The target is nitrilotriacetate monooxygenase from Pseudomonas: MQSSPVTKLKYPPQIDPRAFRNALGNFPTGVTIMTAVLAGRKVGVTANSFSSVSLNPALILWSIDKRSSSYEVFSQASHFAVNILAAEQIDLSNRFARSGEEKFAAVEHTCGAGGAPVFYGCSAHLECELFGQIDAGDHHVILGQVVAFTDHGRAPLVFHKGAYISLASG

The starting design is a 67-residue minibinder: SEEEEQRKAKIIAQIVEMLAAQYAPEALEEAQELIQRYAGDPKKLLESEEFKQVAAQIFEGFRAWQQ

The site lies mostly on the target's strands and neighbouring loops. The binder's first helix rests on target V53, F131, G132 and I134. Its fourth helix covers target I134 through V141 and reaches L61, S63 and a patch around N48 and F159.

All structures and binding effects here come from computation, and none has been measured. Mutations are always in the binder, and each mutant is compared with the parent, the best design so far.

## Mutant 1

Q: What do F59Q and R63E do in the fourth helix?

A: The modelled interaction gets much weaker, and no reliable pose emerges. In the parent, F59 lies against target I134, A136 and V141, while R63 forms a salt bridge with target D138. Glutamine may be too polar for that greasy patch, and glutamate could repel D138.

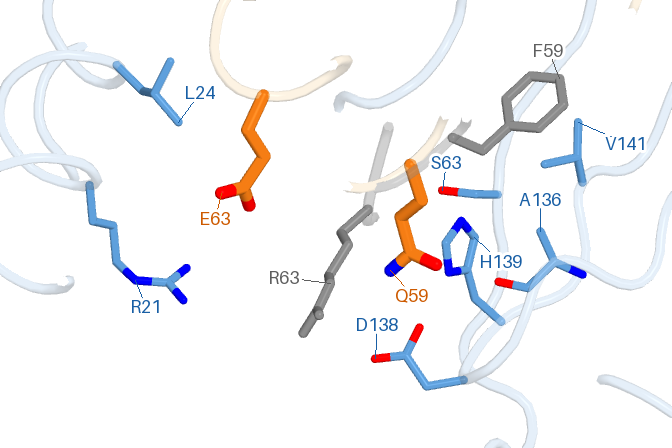
F59Q and R63E overlaid on the parent's pose near target D138 and V141, with old side chains gray, new ones orange and target residues blue. Each close-up shows one of several predicted models, with close polar atoms joined by dashes; the discussion ignores those that don't recur across predictions.

## Mutant 2

Q: How do K8R, I15V and M18R affect the first helix?

A: They are expected to enhance affinity. R8 keeps lysine's contact with target F131 and adds hydrogen bonds to the backbone of L130 and F131. R18 bonds to the backbone of target V53, which methionine only grazed, and V15 still meets V53. Arginine's long reach and multiple donors plausibly suit exposed backbone carbonyls. All three mutations carry forward into the new parent.

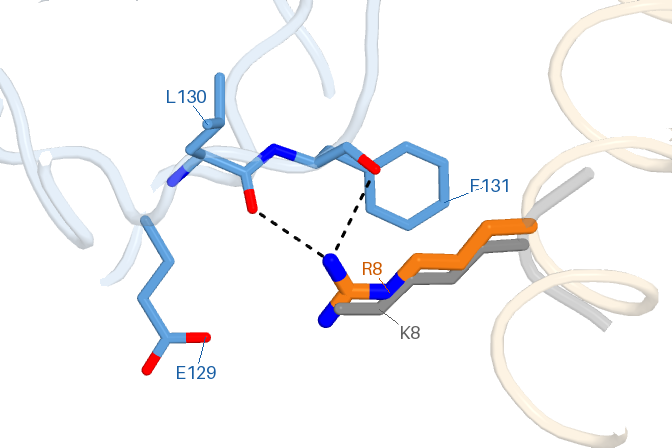
K8R beside target E129, L130 and F131.

## Mutant 3

Q: What follows from I11L, K52R and A56H?

A: This mutant is predicted to bind worse. L11 keeps target F131 and adds P57, and H56 still touches target A136. However, R52 loses lysine's salt bridge to target D135, and binder F59 leaves A136. Either loss could matter.

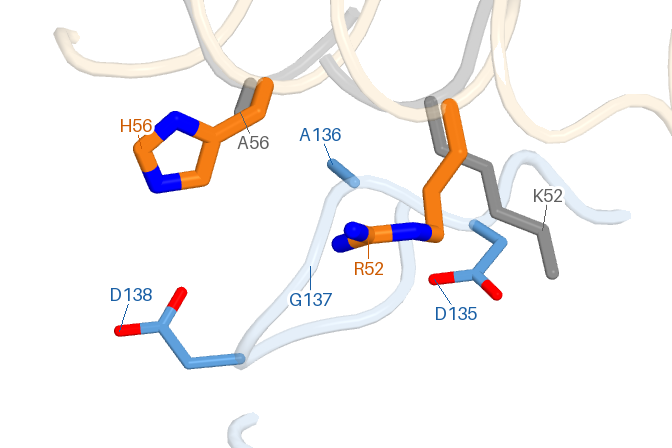
K52R and A56H near target D135 and A136.

## Mutant 4

Q: What happens with R8L and E60K?

A: The pair is predicted to be very harmful, leaving no dependable pose. Leucine cannot make arginine's hydrogen bonds to the target backbone at L130 and F131. Binder E60 had no lasting contact, though reversing its charge may also count.

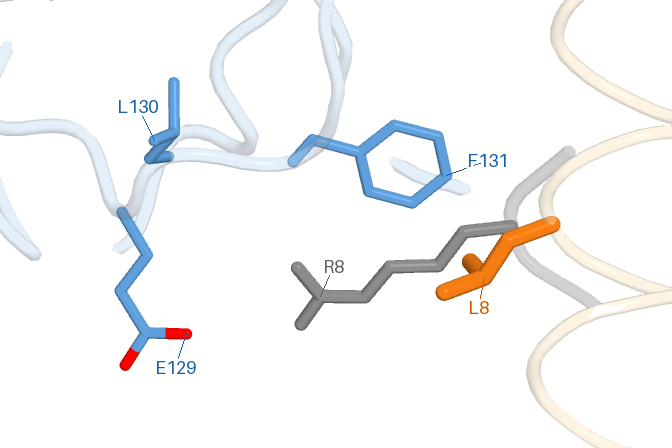
R8L beside target L130 and F131.

## Mutant 5

Q: How does the binder fare with R8F, I11V and F62M?

A: It is predicted to bind far worse, with no trustworthy pose. In the parent, R8 and I11 both meet target F131, and F62 rests on target L61. Losing arginine's hydrogen bonds while shortening its neighbour may loosen the first helix.

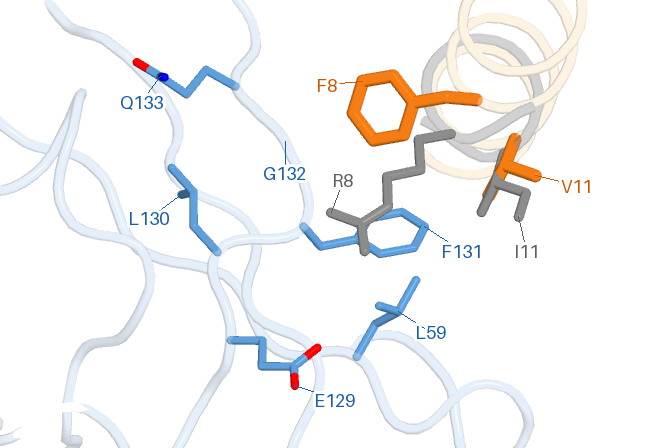
R8F and I11V around target F131.

## Mutant 6

Q: What is the effect of F59M and G61P?

A: The modelled interaction gets weaker. F59 spanned target L61, I134, A136 and V141, whereas methionine holds only V141, and binder A55 loses A136. Binder position 61 makes no lasting contact either way, but proline could distort the helix.

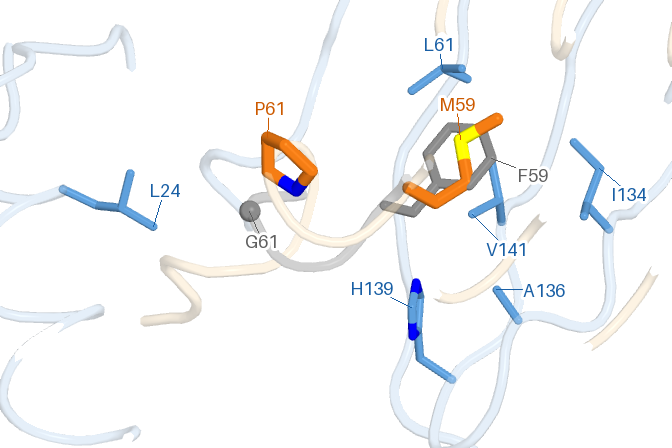
F59M and G61P near target L61, I134, A136 and V141.

## Mutant 7

Q: What comes of R8Y, L19V and Q67F?

A: They are expected to reduce affinity sharply, and the pose moves. Y8 touches target F131 without the backbone bonds, and V19 loses leucine's faint contacts. F67 gives up a hydrogen bond to target Y164 but spreads across a patch including V31, N48 and F159. That extra packing apparently cannot offset the losses.

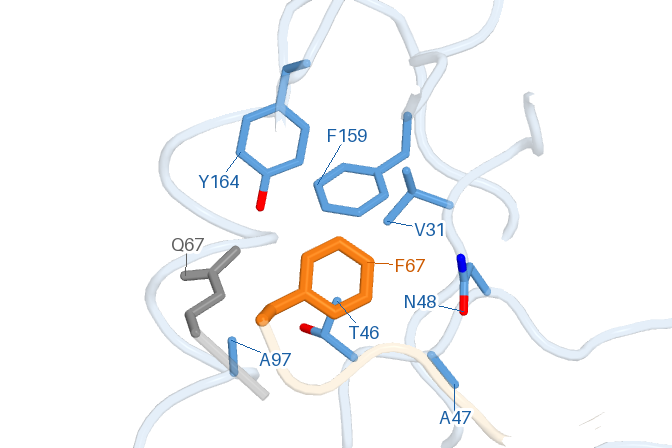
Q67F among target V31, N48, A97, F159 and Y164.

## Mutant 8

Q: How do A56I, F59L and R63Y change things?

A: The modelled interaction gets far weaker, and the binder repositions. I56 adds target G137, but L59 lacks phenylalanine's contacts with target L61 and I134. Y63 trades the salt bridge with target D138 for a hydrogen bond to S63. Redistributing bulk along the helix may spoil its fit.

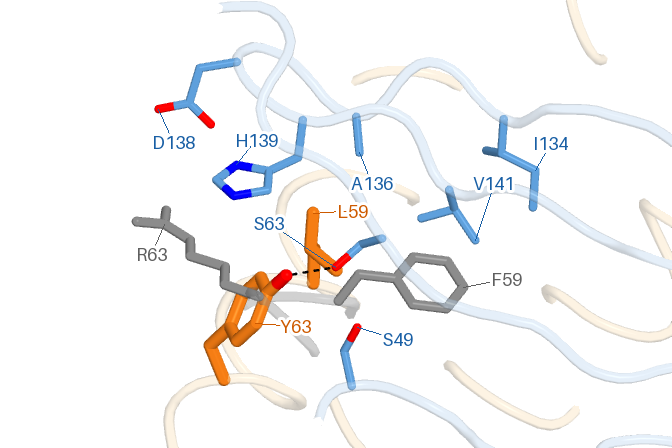
F59L and R63Y near target S63, I134, D138 and V141.

## Mutant 9

Q: What do L19I and R63E do together?

A: They are predicted to be harmless, leaving binding about the same. I19 brushes target V53 and L61 as leucine did. E63 loses the salt bridge with target D138 but still touches H139. That bridge therefore seems dispensable, making F59Q the likelier problem in mutant 1. The parent is kept.

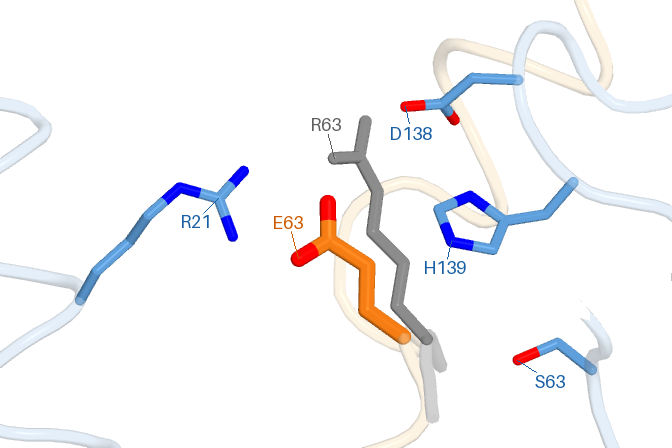
R63E near target D138 and H139.

## Mutant 10

Q: Where do R8E and V16G lead?

A: Predicted binding is much worse, and the pose is unresolved. Glutamate cannot donate arginine's hydrogen bonds to the target backbone. Glycine removes the side chain that met target I134 and may also destabilize the helix.

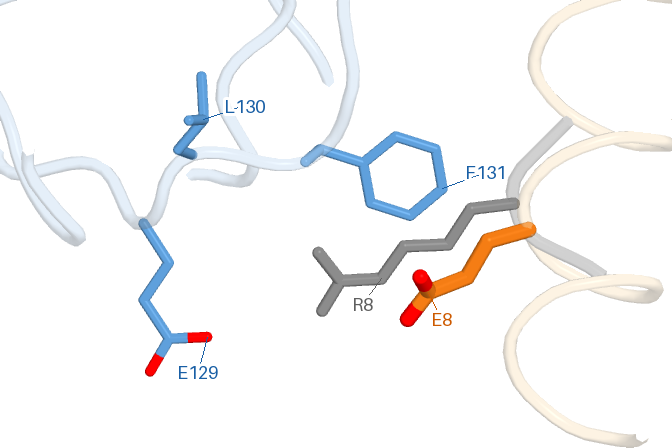
R8E beside target E129, L130 and F131.

## Mutant 11

Q: How do F62Q and A64R fare?

A: The modelled interaction is essentially unchanged, so the parent stays. Q62 only skims target L61 and S63, where F62 had packing and a backbone hydrogen bond. R64, like alanine, hardly reaches the target, while binder R63 gains a hydrogen bond to target H139. An aromatic ring at 62 looks optional.

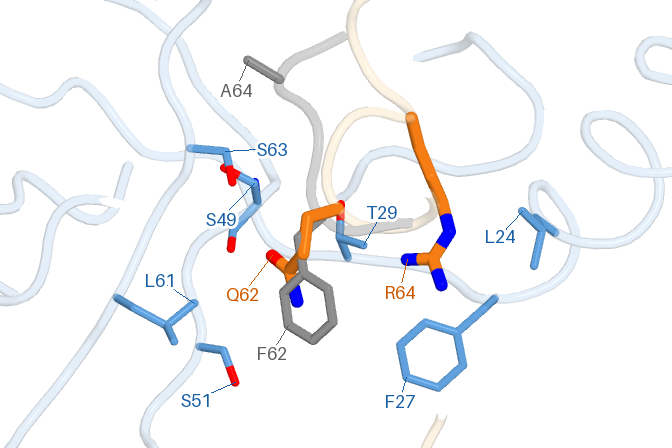
F62Q and A64R near target L24, S49, L61 and S63.

## Mutant 12

Q: What results from R18K, A55I and E60I?

A: They are predicted to be very harmful, and the pose changes. K18 keeps the backbone bond to target V53, and position 60 still makes no lasting contact. I55 touches target I134 as well as A136, but binder K52 loses target D135 and binder V15 leaves V53. The larger residue at 55 may push the binder out of place.

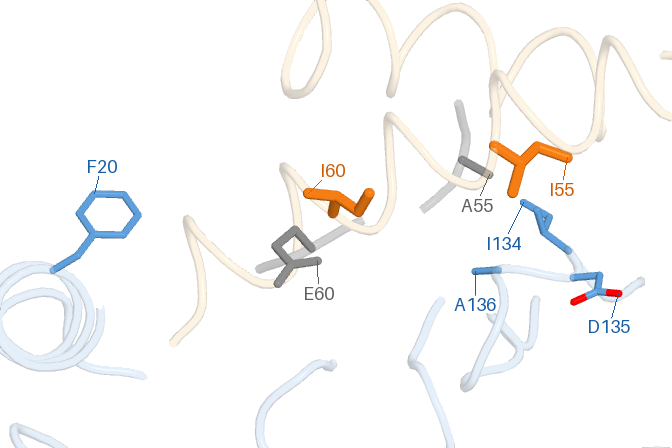
A55I and E60I near target F20, I134, D135 and A136.

## Mutant 13

Q: What about G40A, F59A and W65R?

A: This set is expected to reduce affinity greatly, and the binder settles differently. Loop position 40 stays off the target. A59 scarcely reaches target A136, abandoning the patch phenylalanine covered. R65 leaves tryptophan's site around target V31 and F159 for F27 and T29. The lost packing at 59 is a plausible cause.

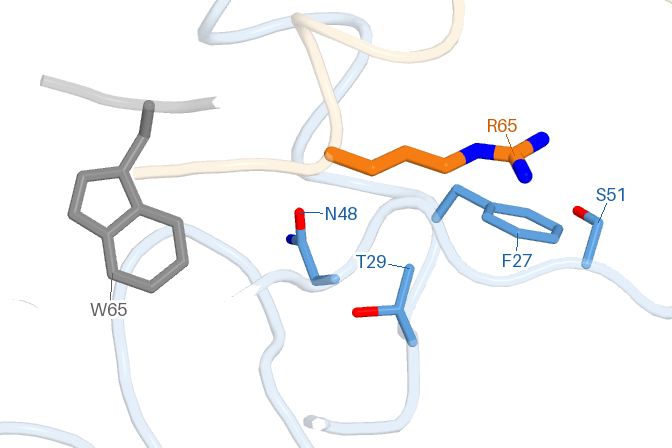
W65R near target F27, T29 and N48, with the old binder overlaid on the new pose.

## Mutant 14

Q: What happens with I11V and I12N?

A: The modelled interaction gets much weaker, with an altered pose. V11 still meets target F131. I12 covered target F131, G132, I134 and L143, but asparagine keeps only I134. A polar amide probably suits this hydrophobic surface poorly.

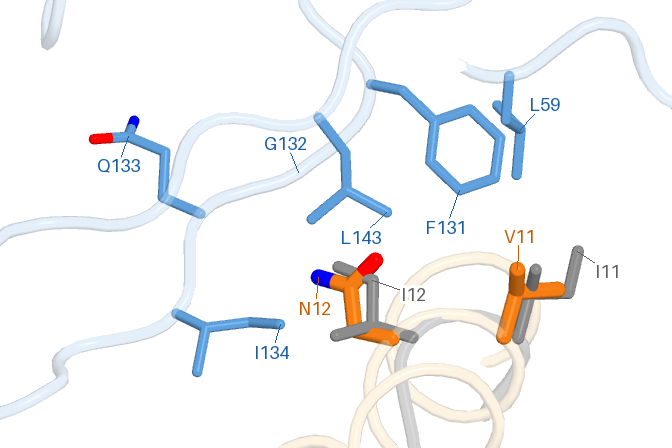
I12N and I11V near target F131, I134 and L143.

## Mutant 15

Q: How does R8E behave alongside E60R?

A: The mutant is predicted to bind worse. E8 touches target F131 without the backbone bonds, and binder I12 loses target L143. R60 gains a contact with target F20. The drop is smaller than in mutant 10, so V16G may have added harm there, or E60R may compensate here.

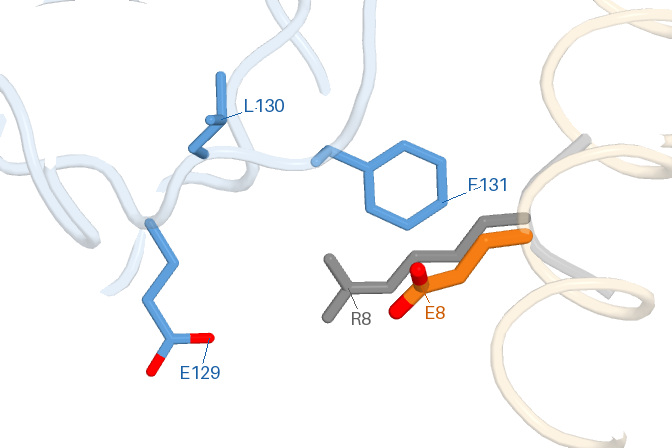
R8E next to target L130 and F131.

## Mutant 16

Q: What do R8M and A55W bring?

A: They are expected to reduce affinity severely, and no convincing pose appears. Methionine has much of arginine's length but none of its side-chain donors. Tryptophan may also be too large where alanine sat against target A136.

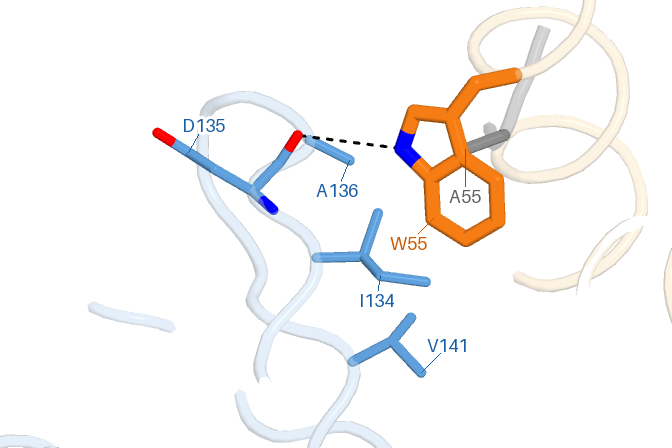
A55W near target I134, D135 and A136.

## Mutant 17

Q: What is the effect of F62L and W65Q?

A: The modelled interaction gets stronger, and the pose adjusts. L62 only brushes target S51 and L61, without the former backbone bond to S63. Q65 leaves target V31, T46, N48 and F159 for F27. Binder Q66 gains target T29, while binder V16 loses I134. Shedding two bulky rings may let the helix end settle, but the contacts do not clearly explain the gain. Both mutations carry forward.

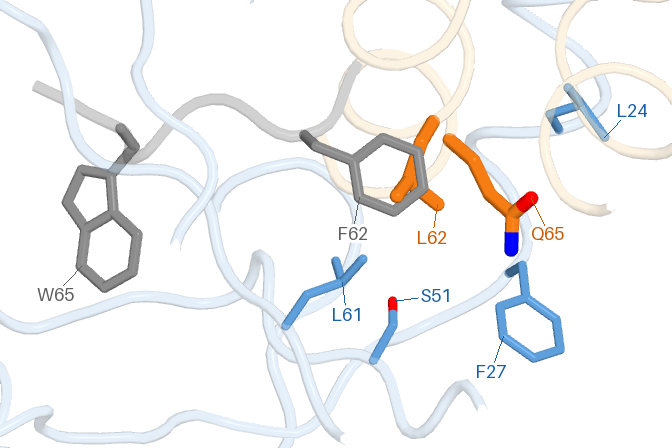
W65Q and F62L near target F27, S51 and L61, with the old binder overlaid on the new pose.

## The final design

Mutant 17 is the best overall, combining K8R, I15V, M18R, F62L and W65Q. It is predicted to bind far better than the starting design, with a confidently modelled interface.

Its sequence is: SEEEEQRRAKIIAQVVERLAAQYAPEALEEAQELIQRYAGDPKKLLESEEFKQVAAQIFEGLRAQQQ

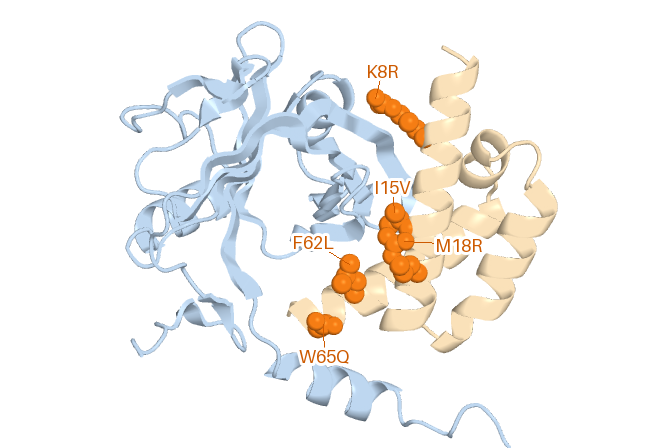
The whole final complex, with the target pale blue, the binder pale orange and side chains that differ from the start as orange spheres.

## What this target wants

Mutations always came in groups, so single-position preferences are inferences. On the first helix, the predictions favor arginine at 8, bonding to the target backbone at L130 and F131, and a long donor such as arginine at 18, bonding to V53. Between them, hydrophobic I11, I12 and V15 cover target F131, I134, L143 and V53.

On the fourth helix, they favor phenylalanine at 59, spanning target L61, I134, A136 and V141. Small alanines at 55 and 56 fit against target A136, and K52 pairs with D135. Positions 62 to 65 are more forgiving: neither the salt bridge to target D138 nor the aromatic rings at 62 and 65 seem necessary. Glutamines at 65 and 66 meet target F27 and T29.

The predictions argue against hydrophobic, aromatic or acidic replacements at 8, a polar residue at 12, anything smaller at 59, and bulk at 55 or 56. Glycine at 16 and proline at 61, both risky within a helix, also appear only in mutants predicted to bind worse.